# Designing a minibinder against a PilZ domain-containing protein

The target is a PilZ domain-containing protein from Paracoccaceae.

Target sequence: MPQMPNEEETRVPLRKSCTLHYPGGILAAETFNISQKGVGIELPSGSQWLNPAAIQSVSIREIGVFDVSVRWKRGTRVGLSFRSQAPAQQTLDSYL

Starting binder sequence: SPMTMAELIEKLKALIDRLRRFMERHPSRRTDKAEVTLESAEEFLAFLERIEASGEASEEERRKAEQPLASFVDYLERFLEEEEEEAAAE

This is the structural model for those sequences.
Amino acid sequence: MPQMPNEEETRVPLRKSCTLHYPGGILAAETFNISQKGVGIELPSGSQWLNPAAIQSVSIREIGVFDVSVRWKRGTRVGLSFRSQAPAQQTLDSYL
Amino acid sequence: SPMTMAELIEKLKALIDRLRRFMERHPSRRTDKAEVTLESAEEFLAFLERIEASGEASEEERRKAEQPLASFVDYLERFLEEEEEEAAAE
Repeated sequence: MPQMPNEEETRVPLRKSCTLHYPGGILAAETFNISQKGVGIELPSGSQWLNPAAIQSVSIREIGVFDVSVRWKRGTRVGLSFRSQAPAQQTLDSYL
Repeated sequence: SPMTMAELIEKLKALIDRLRRFMERHPSRRTDKAEVTLESAEEFLAFLERIEASGEASEEERRKAEQPLASFVDYLERFLEEEEEEAAAE
């Protein structure tokens, strides 16, 4: 049975290459879902030392750049929320 | 001079304890960022303790962990300083 969104927000499966930006570097990763308010990220296996809370922004291929804040981590998966509206929001809407 | 691996590990332990106590004293500051930071720090510490205890970790493995460890300690120290300052202002 599908789970109803708590905030009337639907998460769409999406596998897009992305780049995570944090102090001192960048990290290539991949999305696994997305919504108007956030994105799910799959971290590469060699990134176990990155603190996901340090991630400041994400650049999602063909969509754009979002400032983010971490919401949760489970194994190699990370949930990020978008902190503010960004120009990329219009492009993101086409995927929802 | 830069801190040794052993010194960084001890500092990480101290900062983890400090973050735990901070979150216990300030339940309203148990944010997603704080929780993920604590969990990630505990996972990193557990890994570091395993490679030190094994006696089989190569010198290369230890050297590869040194910069990420220094970066994590720096982040956690700055995070705690900011959170403690904000909590004191409440």

All structures and outcomes below are computed predictions, and none has been checked in the lab.

Round 1. The binder with K33D should bind the target less avidly than the starting design. Lys33, on the binder's second helix, sits near the target's Arg83, so removing a positive charge looks helpful. But Asp33 forms no salt bridge and only grazes the target's Ala53 and Val70. Meanwhile, binder Phe47 loses contact with target Trp49, and binder Tyr75 stops resting against Ala53, which may outweigh any relief from repulsion.

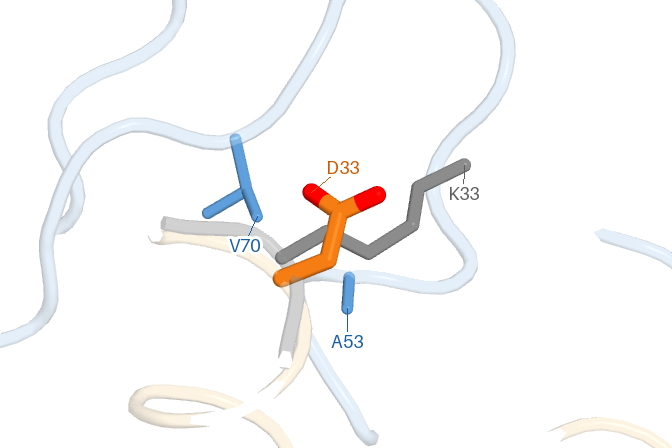
K33D near target Ala53 and Val70, with the old side chain in gray, the new one in orange and target residues in blue. These views use one predicted model apiece and draw its polar contacts as dashes; the discussion ignores those that don't recur across predictions.

Round 2. Variant E39W is predicted to be a poorer binder than the starting design. Glu39, on helix 2, only brushes the target's Lys73. The tryptophan reaches target Pro2, and binder Lys33 picks up a contact with target Ala53. Chain ends are often mobile, so Pro2 may offer little in return for a large hydrophobic group and one less negative charge near Lys73.

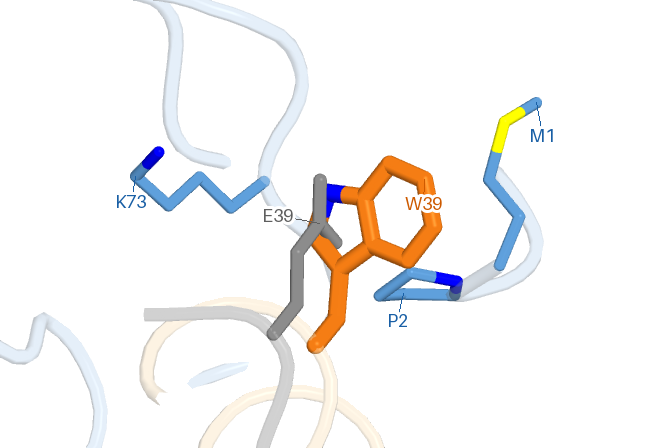
E39W with target Met1, Pro2 and Lys73.

Round 3. Per the model, D32Q+F72R probably impairs recognition of the target severely. On helix 2, Gln32 still lies against the target's Arg71 but lacks the salt bridge that Asp32 makes. On helix 3, Arg72 keeps the phenylalanine's contact with target Asn51 and adds hydrogen bonds to the backbone of Gln48, Trp49 and Leu50. Binder Val36 and Phe47, however, let go of target Pro52 and Trp49, respectively. Either mutation could be responsible.

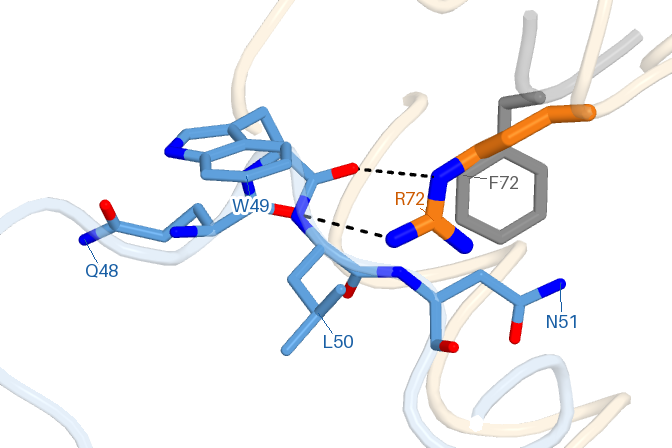
F72R with target Gln48, Trp49, Leu50 and Asn51.

Round 4. The E43K form of the binder is expected to grip the target far less tightly than the starting design. Glu43, on helix 2, forms a salt bridge with the target's Lys73. With lysine there, the model cannot place the binder reliably. The likely cause is the lost charge pair, perhaps made worse by two lysines facing each other.

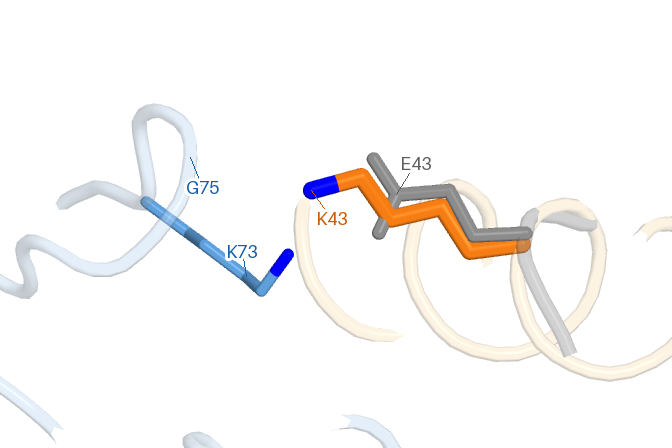
E43K, overlaid on the earlier design's pose, with target Lys73 and Gly75.

Round 5. The binder with D32L+F44Y should bind much less avidly than the starting design. Both positions lie on helix 2, where Asp32 pairs with the target's Arg71 and Phe44 leans on its Trp49. Leucine cannot form that salt bridge, and tyrosine brings a polar hydroxyl to a hydrophobic contact. No dependable complex emerges, and the two effects cannot be separated.

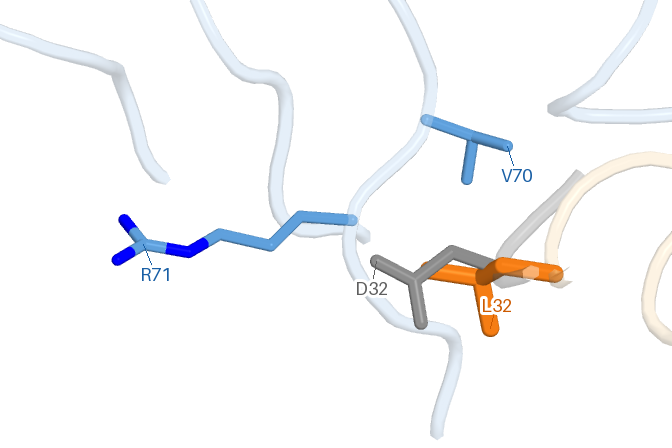
D32L beside target Val70 and Arg71.

Round 6. Variant V36L behaves in the model as a badly compromised binder. Val36, on helix 2, nestles among the target's Pro52, Val70 and Trp72, whereas the leucine variant has no convincing bound arrangement. Leucine is also hydrophobic, but it is longer and branches farther from the backbone, which suggests that this spot is strict about size and shape.

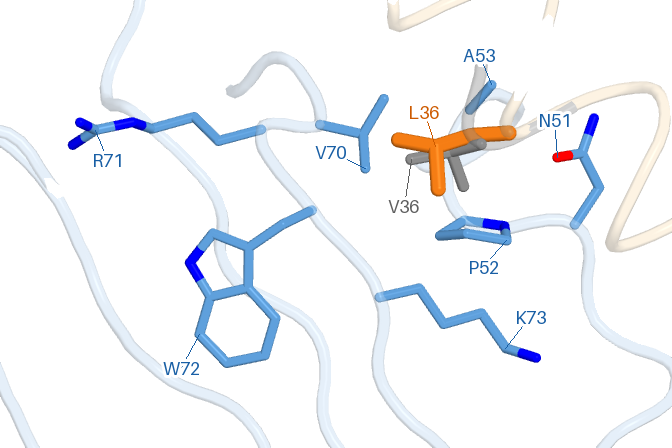
V36L among target residues including Pro52, Val70 and Trp72.

Round 7. Per the model, F47M probably leaves recognition of the target intact. Phe47, on helix 2, touches the target's Trp49, and the flexible methionine reaches both Trp49 and Gln48. Binder Leu48 and Ile51 also meet Trp49, while binder Lys33 meets target Val70. An aromatic ring seems optional here, but the added contacts bring no clear gain, so the mutation is not kept.

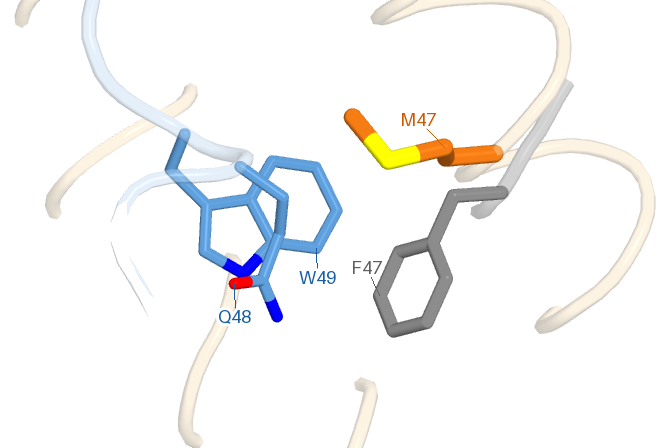
F47M beside target Gln48 and Trp49.

Round 8. The E43I form is predicted to hold the target far less tightly than the starting design. Isoleucine removes the salt bridge from binder Glu43 to target Lys73, and again the binder finds no well-defined position. Since isoleucine is uncharged, repulsion alone cannot explain both results at this site. The glutamate itself appears to matter.

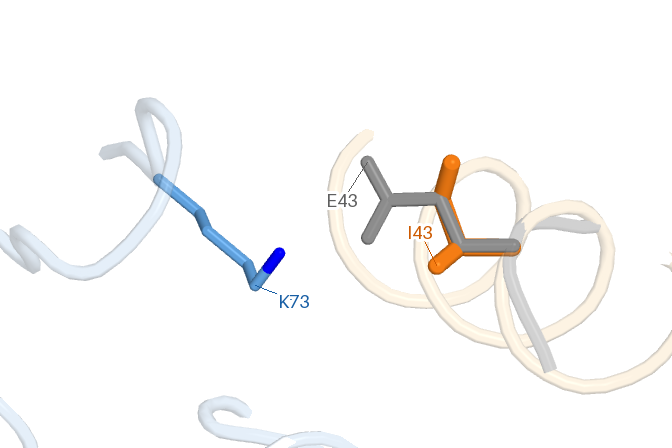
E43I, overlaid on the earlier design's pose, with target Lys73.

Round 9. The binder with S71E should bind more avidly than the starting design, and it becomes the best design so far. Neither serine nor glutamate at this helix 3 position makes lasting contact with the target. Elsewhere, binder Ser40 gains target Asn51, binder Phe44 gains target Gln48, and binder Phe47 trades target Trp49 for Gln48. The effect may be indirect, perhaps because glutamate favors a helix more than serine does.

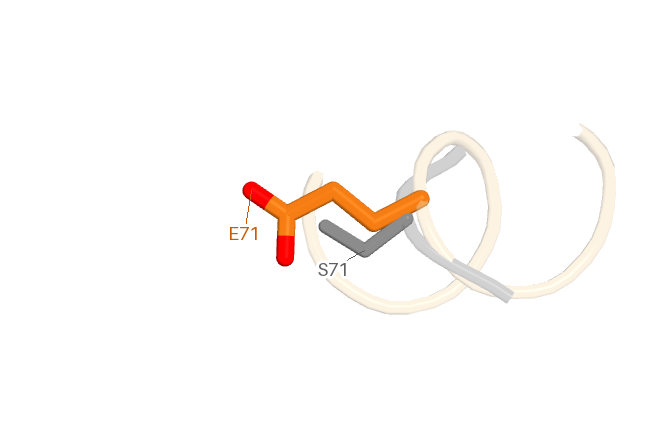
S71E, with no target residue close enough to be drawn.

Round 10. Variant F44I, built on the S71E design, is modelled as a much weaker binder. Phe44, on helix 2, covers the target's Gln48 and Trp49, while isoleucine reaches only Trp49. Binder Phe47 loses Gln48 too. New contacts from binder Lys33 to target Val70 and from binder Ala65 to Trp49 do not compensate. A broad, flat ring probably fits this target loop better than a short, branched side chain.

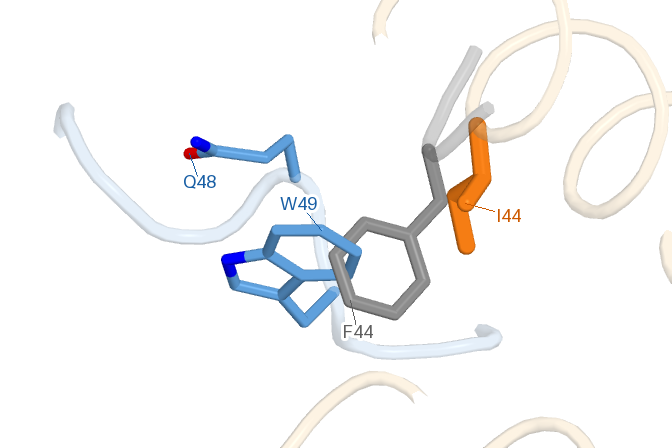
F44I beside target Gln48 and Trp49.

Round 11. According to the model, T37H+Y75W probably does serious harm to recognition of the target. In the best design so far, Thr37 on helix 2 hydrogen-bonds to the target's Asn51, and Tyr75 on helix 3 rests on its Ala54. With both enlarged, the model settles on no trustworthy complex. Crowding or a lost hydrogen bond is plausible, though neither mutation can be singled out.

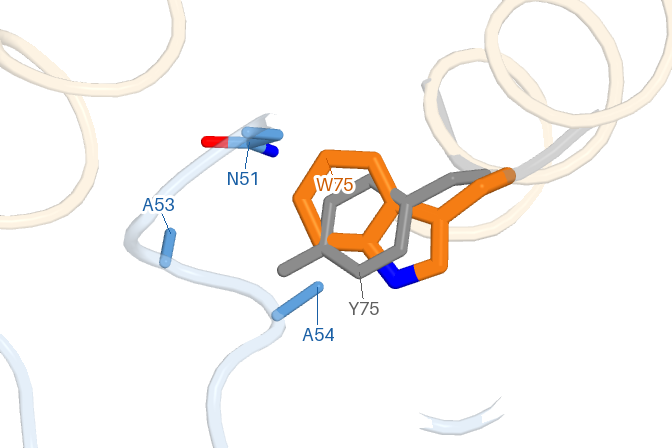
Y75W, overlaid on the earlier design's pose, with target Asn51, Ala53 and Ala54.

Round 12. The P68G form is predicted to grip the target more tightly, so this mutation joins S71E in the best design so far. Pro68, in helix 3, sits against the target's Trp49. Glycine hardly reaches that ring, but binder Lys64 now lies against it, while binder Ser40 loses target Asn51. Proline disrupts a helix's backbone hydrogen bonds, so removing it may let the helix settle differently around Trp49.

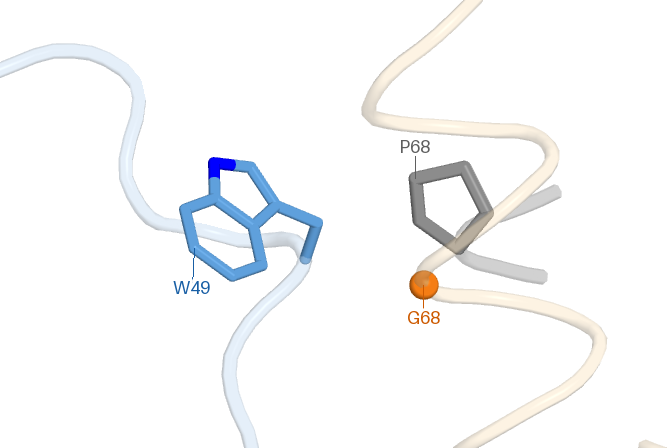
P68G beside target Trp49.

Round 13. The binder with Y75F should bind about as avidly as the best design so far. On helix 3, phenylalanine covers the target's Ala53 and Ala54 just as tyrosine does, although binder Lys33 slips away from Ala53. The ring seems to do the work, with little help from the hydroxyl. The mutation is not adopted in this round.

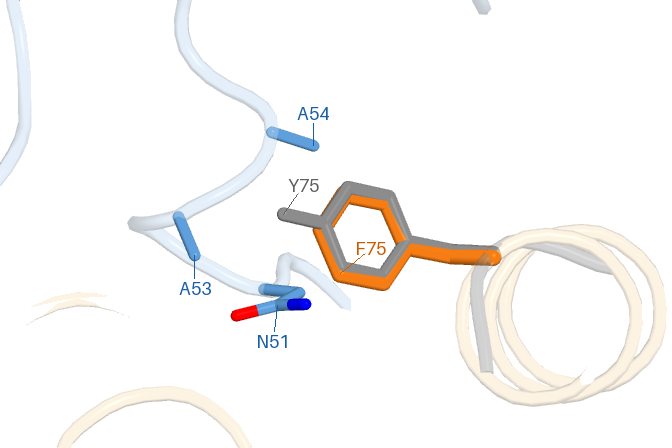
Y75F with target Asn51, Ala53 and Ala54.

Round 14. Variant Q67R is computed to be roughly equivalent to the best design so far, and it is set aside. Gln67, on helix 3, only skims the target's Gly24 in this model, and arginine finds no stable partner. Binder Lys64 also loses target Trp49 at no evident cost, which suggests that this contact alone does not explain the gain from P68G.

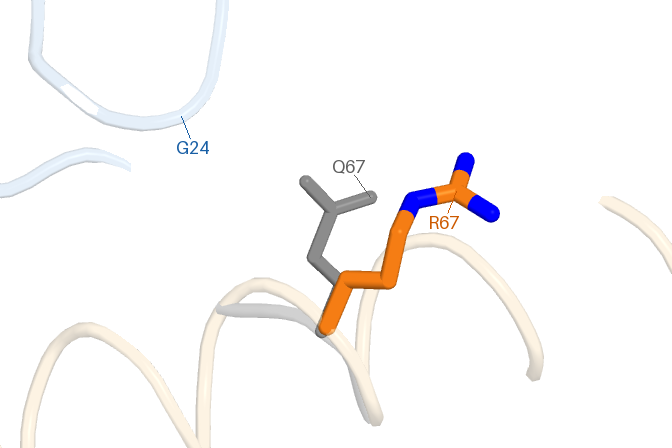
Q67R near target Gly24.

Round 15. Per the model, F72K probably weakens recognition of the target sharply. Phe72, on helix 3, presses against the target's Trp49 and Asn51. Lysine still touches Trp49 and hydrogen-bonds to the backbone of Gln48 and Trp49, but it gives up Asn51, and binder Lys64 leaves Trp49. As with arginine in round 3, new hydrogen bonds accompany a worse prediction, perhaps because a charge is costly to shield from water where a nonpolar ring sits comfortably.

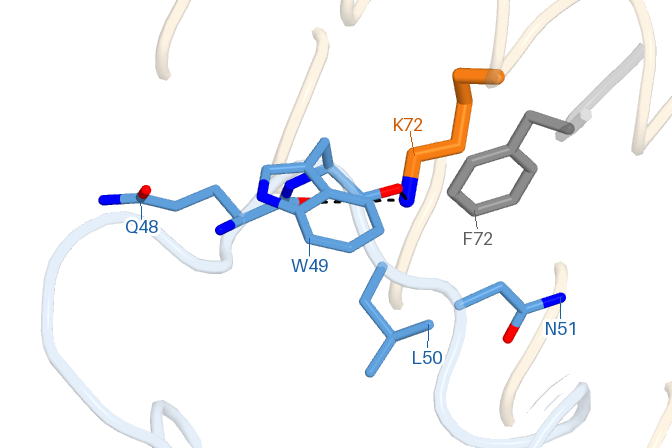
F72K with target Gln48, Trp49, Leu50 and Asn51.

Round 16. The A46P+Y75F form is expected to grip more tightly than the best design so far, and both mutations are carried forward. Binder Phe75 keeps the contacts with target Ala53 and Ala54, and binder Lys33 again loses Ala53. Position 46, on helix 2, has no persistent target contact as alanine or proline. Because Y75F alone is neutral on the same background, the gain probably comes from A46P or from the combination. The contacts do not explain it, and proline is usually unwelcome within a helix.

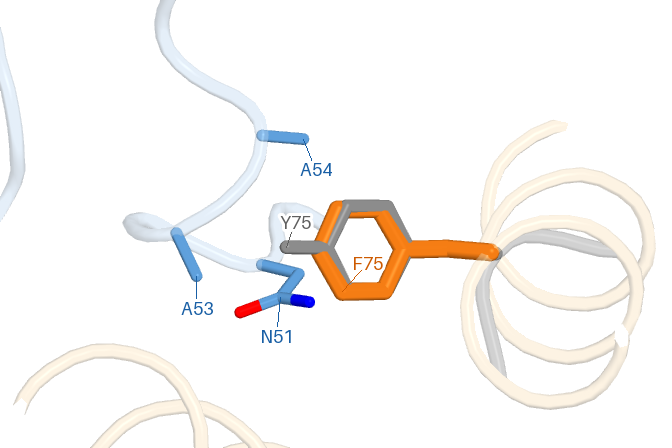
Y75F alongside target Asn51, Ala53 and Ala54.

Round 17. The binder with K33I+S40W should bind far less avidly than the best design so far. On helix 2, Ile33 stays as marginal to the target's Ala53 and Val70 as the lysine. Binder Ser40 touches target Lys73, whereas Trp40 also spreads across Trp49 through Pro52 and hydrogen-bonds to the backbone of Gln48 and Leu50. In exchange, binder Thr37 loses its hydrogen bond to target Asn51, and binder Phe44 and Phe72 lose target Gln48 and Trp49, respectively. The tryptophan may be displacing useful contacts, although it is not tested alone.

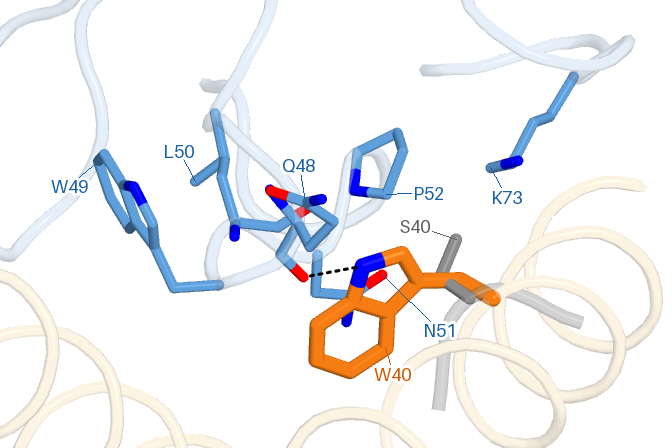
S40W with target Gln48 through Pro52 and Lys73.

The best design overall carries A46P+P68G+S71E+Y75F. It is predicted to bind far better than the starting design, with a confidently modelled interface.

Final binder sequence: SPMTMAELIEKLKALIDRLRRFMERHPSRRTDKAEVTLESAEEFLPFLERIEASGEASEEERRKAEQGLAEFVDFLERFLEEEEEEAAAE

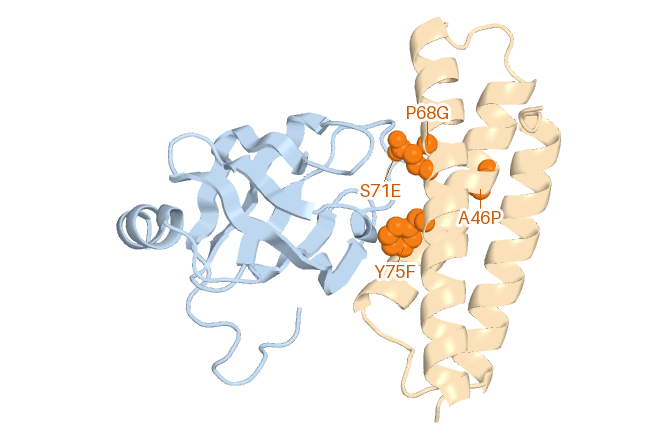
The final complex, with the target in pale blue, the binder in pale orange and side chains that differ from the start as orange spheres.

So what does this target want from a binder? The predictions favor acidic side chains facing the positive charges on the target's strand, with binder Asp32 opposite Arg71 and binder Glu43 opposite Lys73. The evidence is firmer for Glu43, since Asp32 is only changed alongside other residues. Between them, the binder is best served by a compact Val36 against target Pro52, Val70 and Trp72. It also retains small polar residues nearby, with Thr37 hydrogen-bonding to target Asn51 and Ser40 touching target Lys73.

Along the target's stretch from Gln48 to Ala54, the predictions favor nonpolar surfaces, above all the rings of binder Phe44 and Phe72 around Trp49. Binder position 47 accepts phenylalanine or methionine, and position 75 accepts tyrosine or phenylalanine. In the final model, binder Lys64 touches Trp49 and binder Gln67 hydrogen-bonds to the backbone of target Gly24, though round 14 suggests that neither contact is essential.

The changes to avoid, by these predictions, are removing the salt bridges, enlarging binder Val36, and trading the ring at 44 for a branched side chain or the ring at 72 for a positive charge. Adding bulk just to make more contact also fares poorly. The favored design keeps its central contacts and changes their surroundings, with glutamate at 71, glycine at 68, and proline at 46 together with phenylalanine at 75.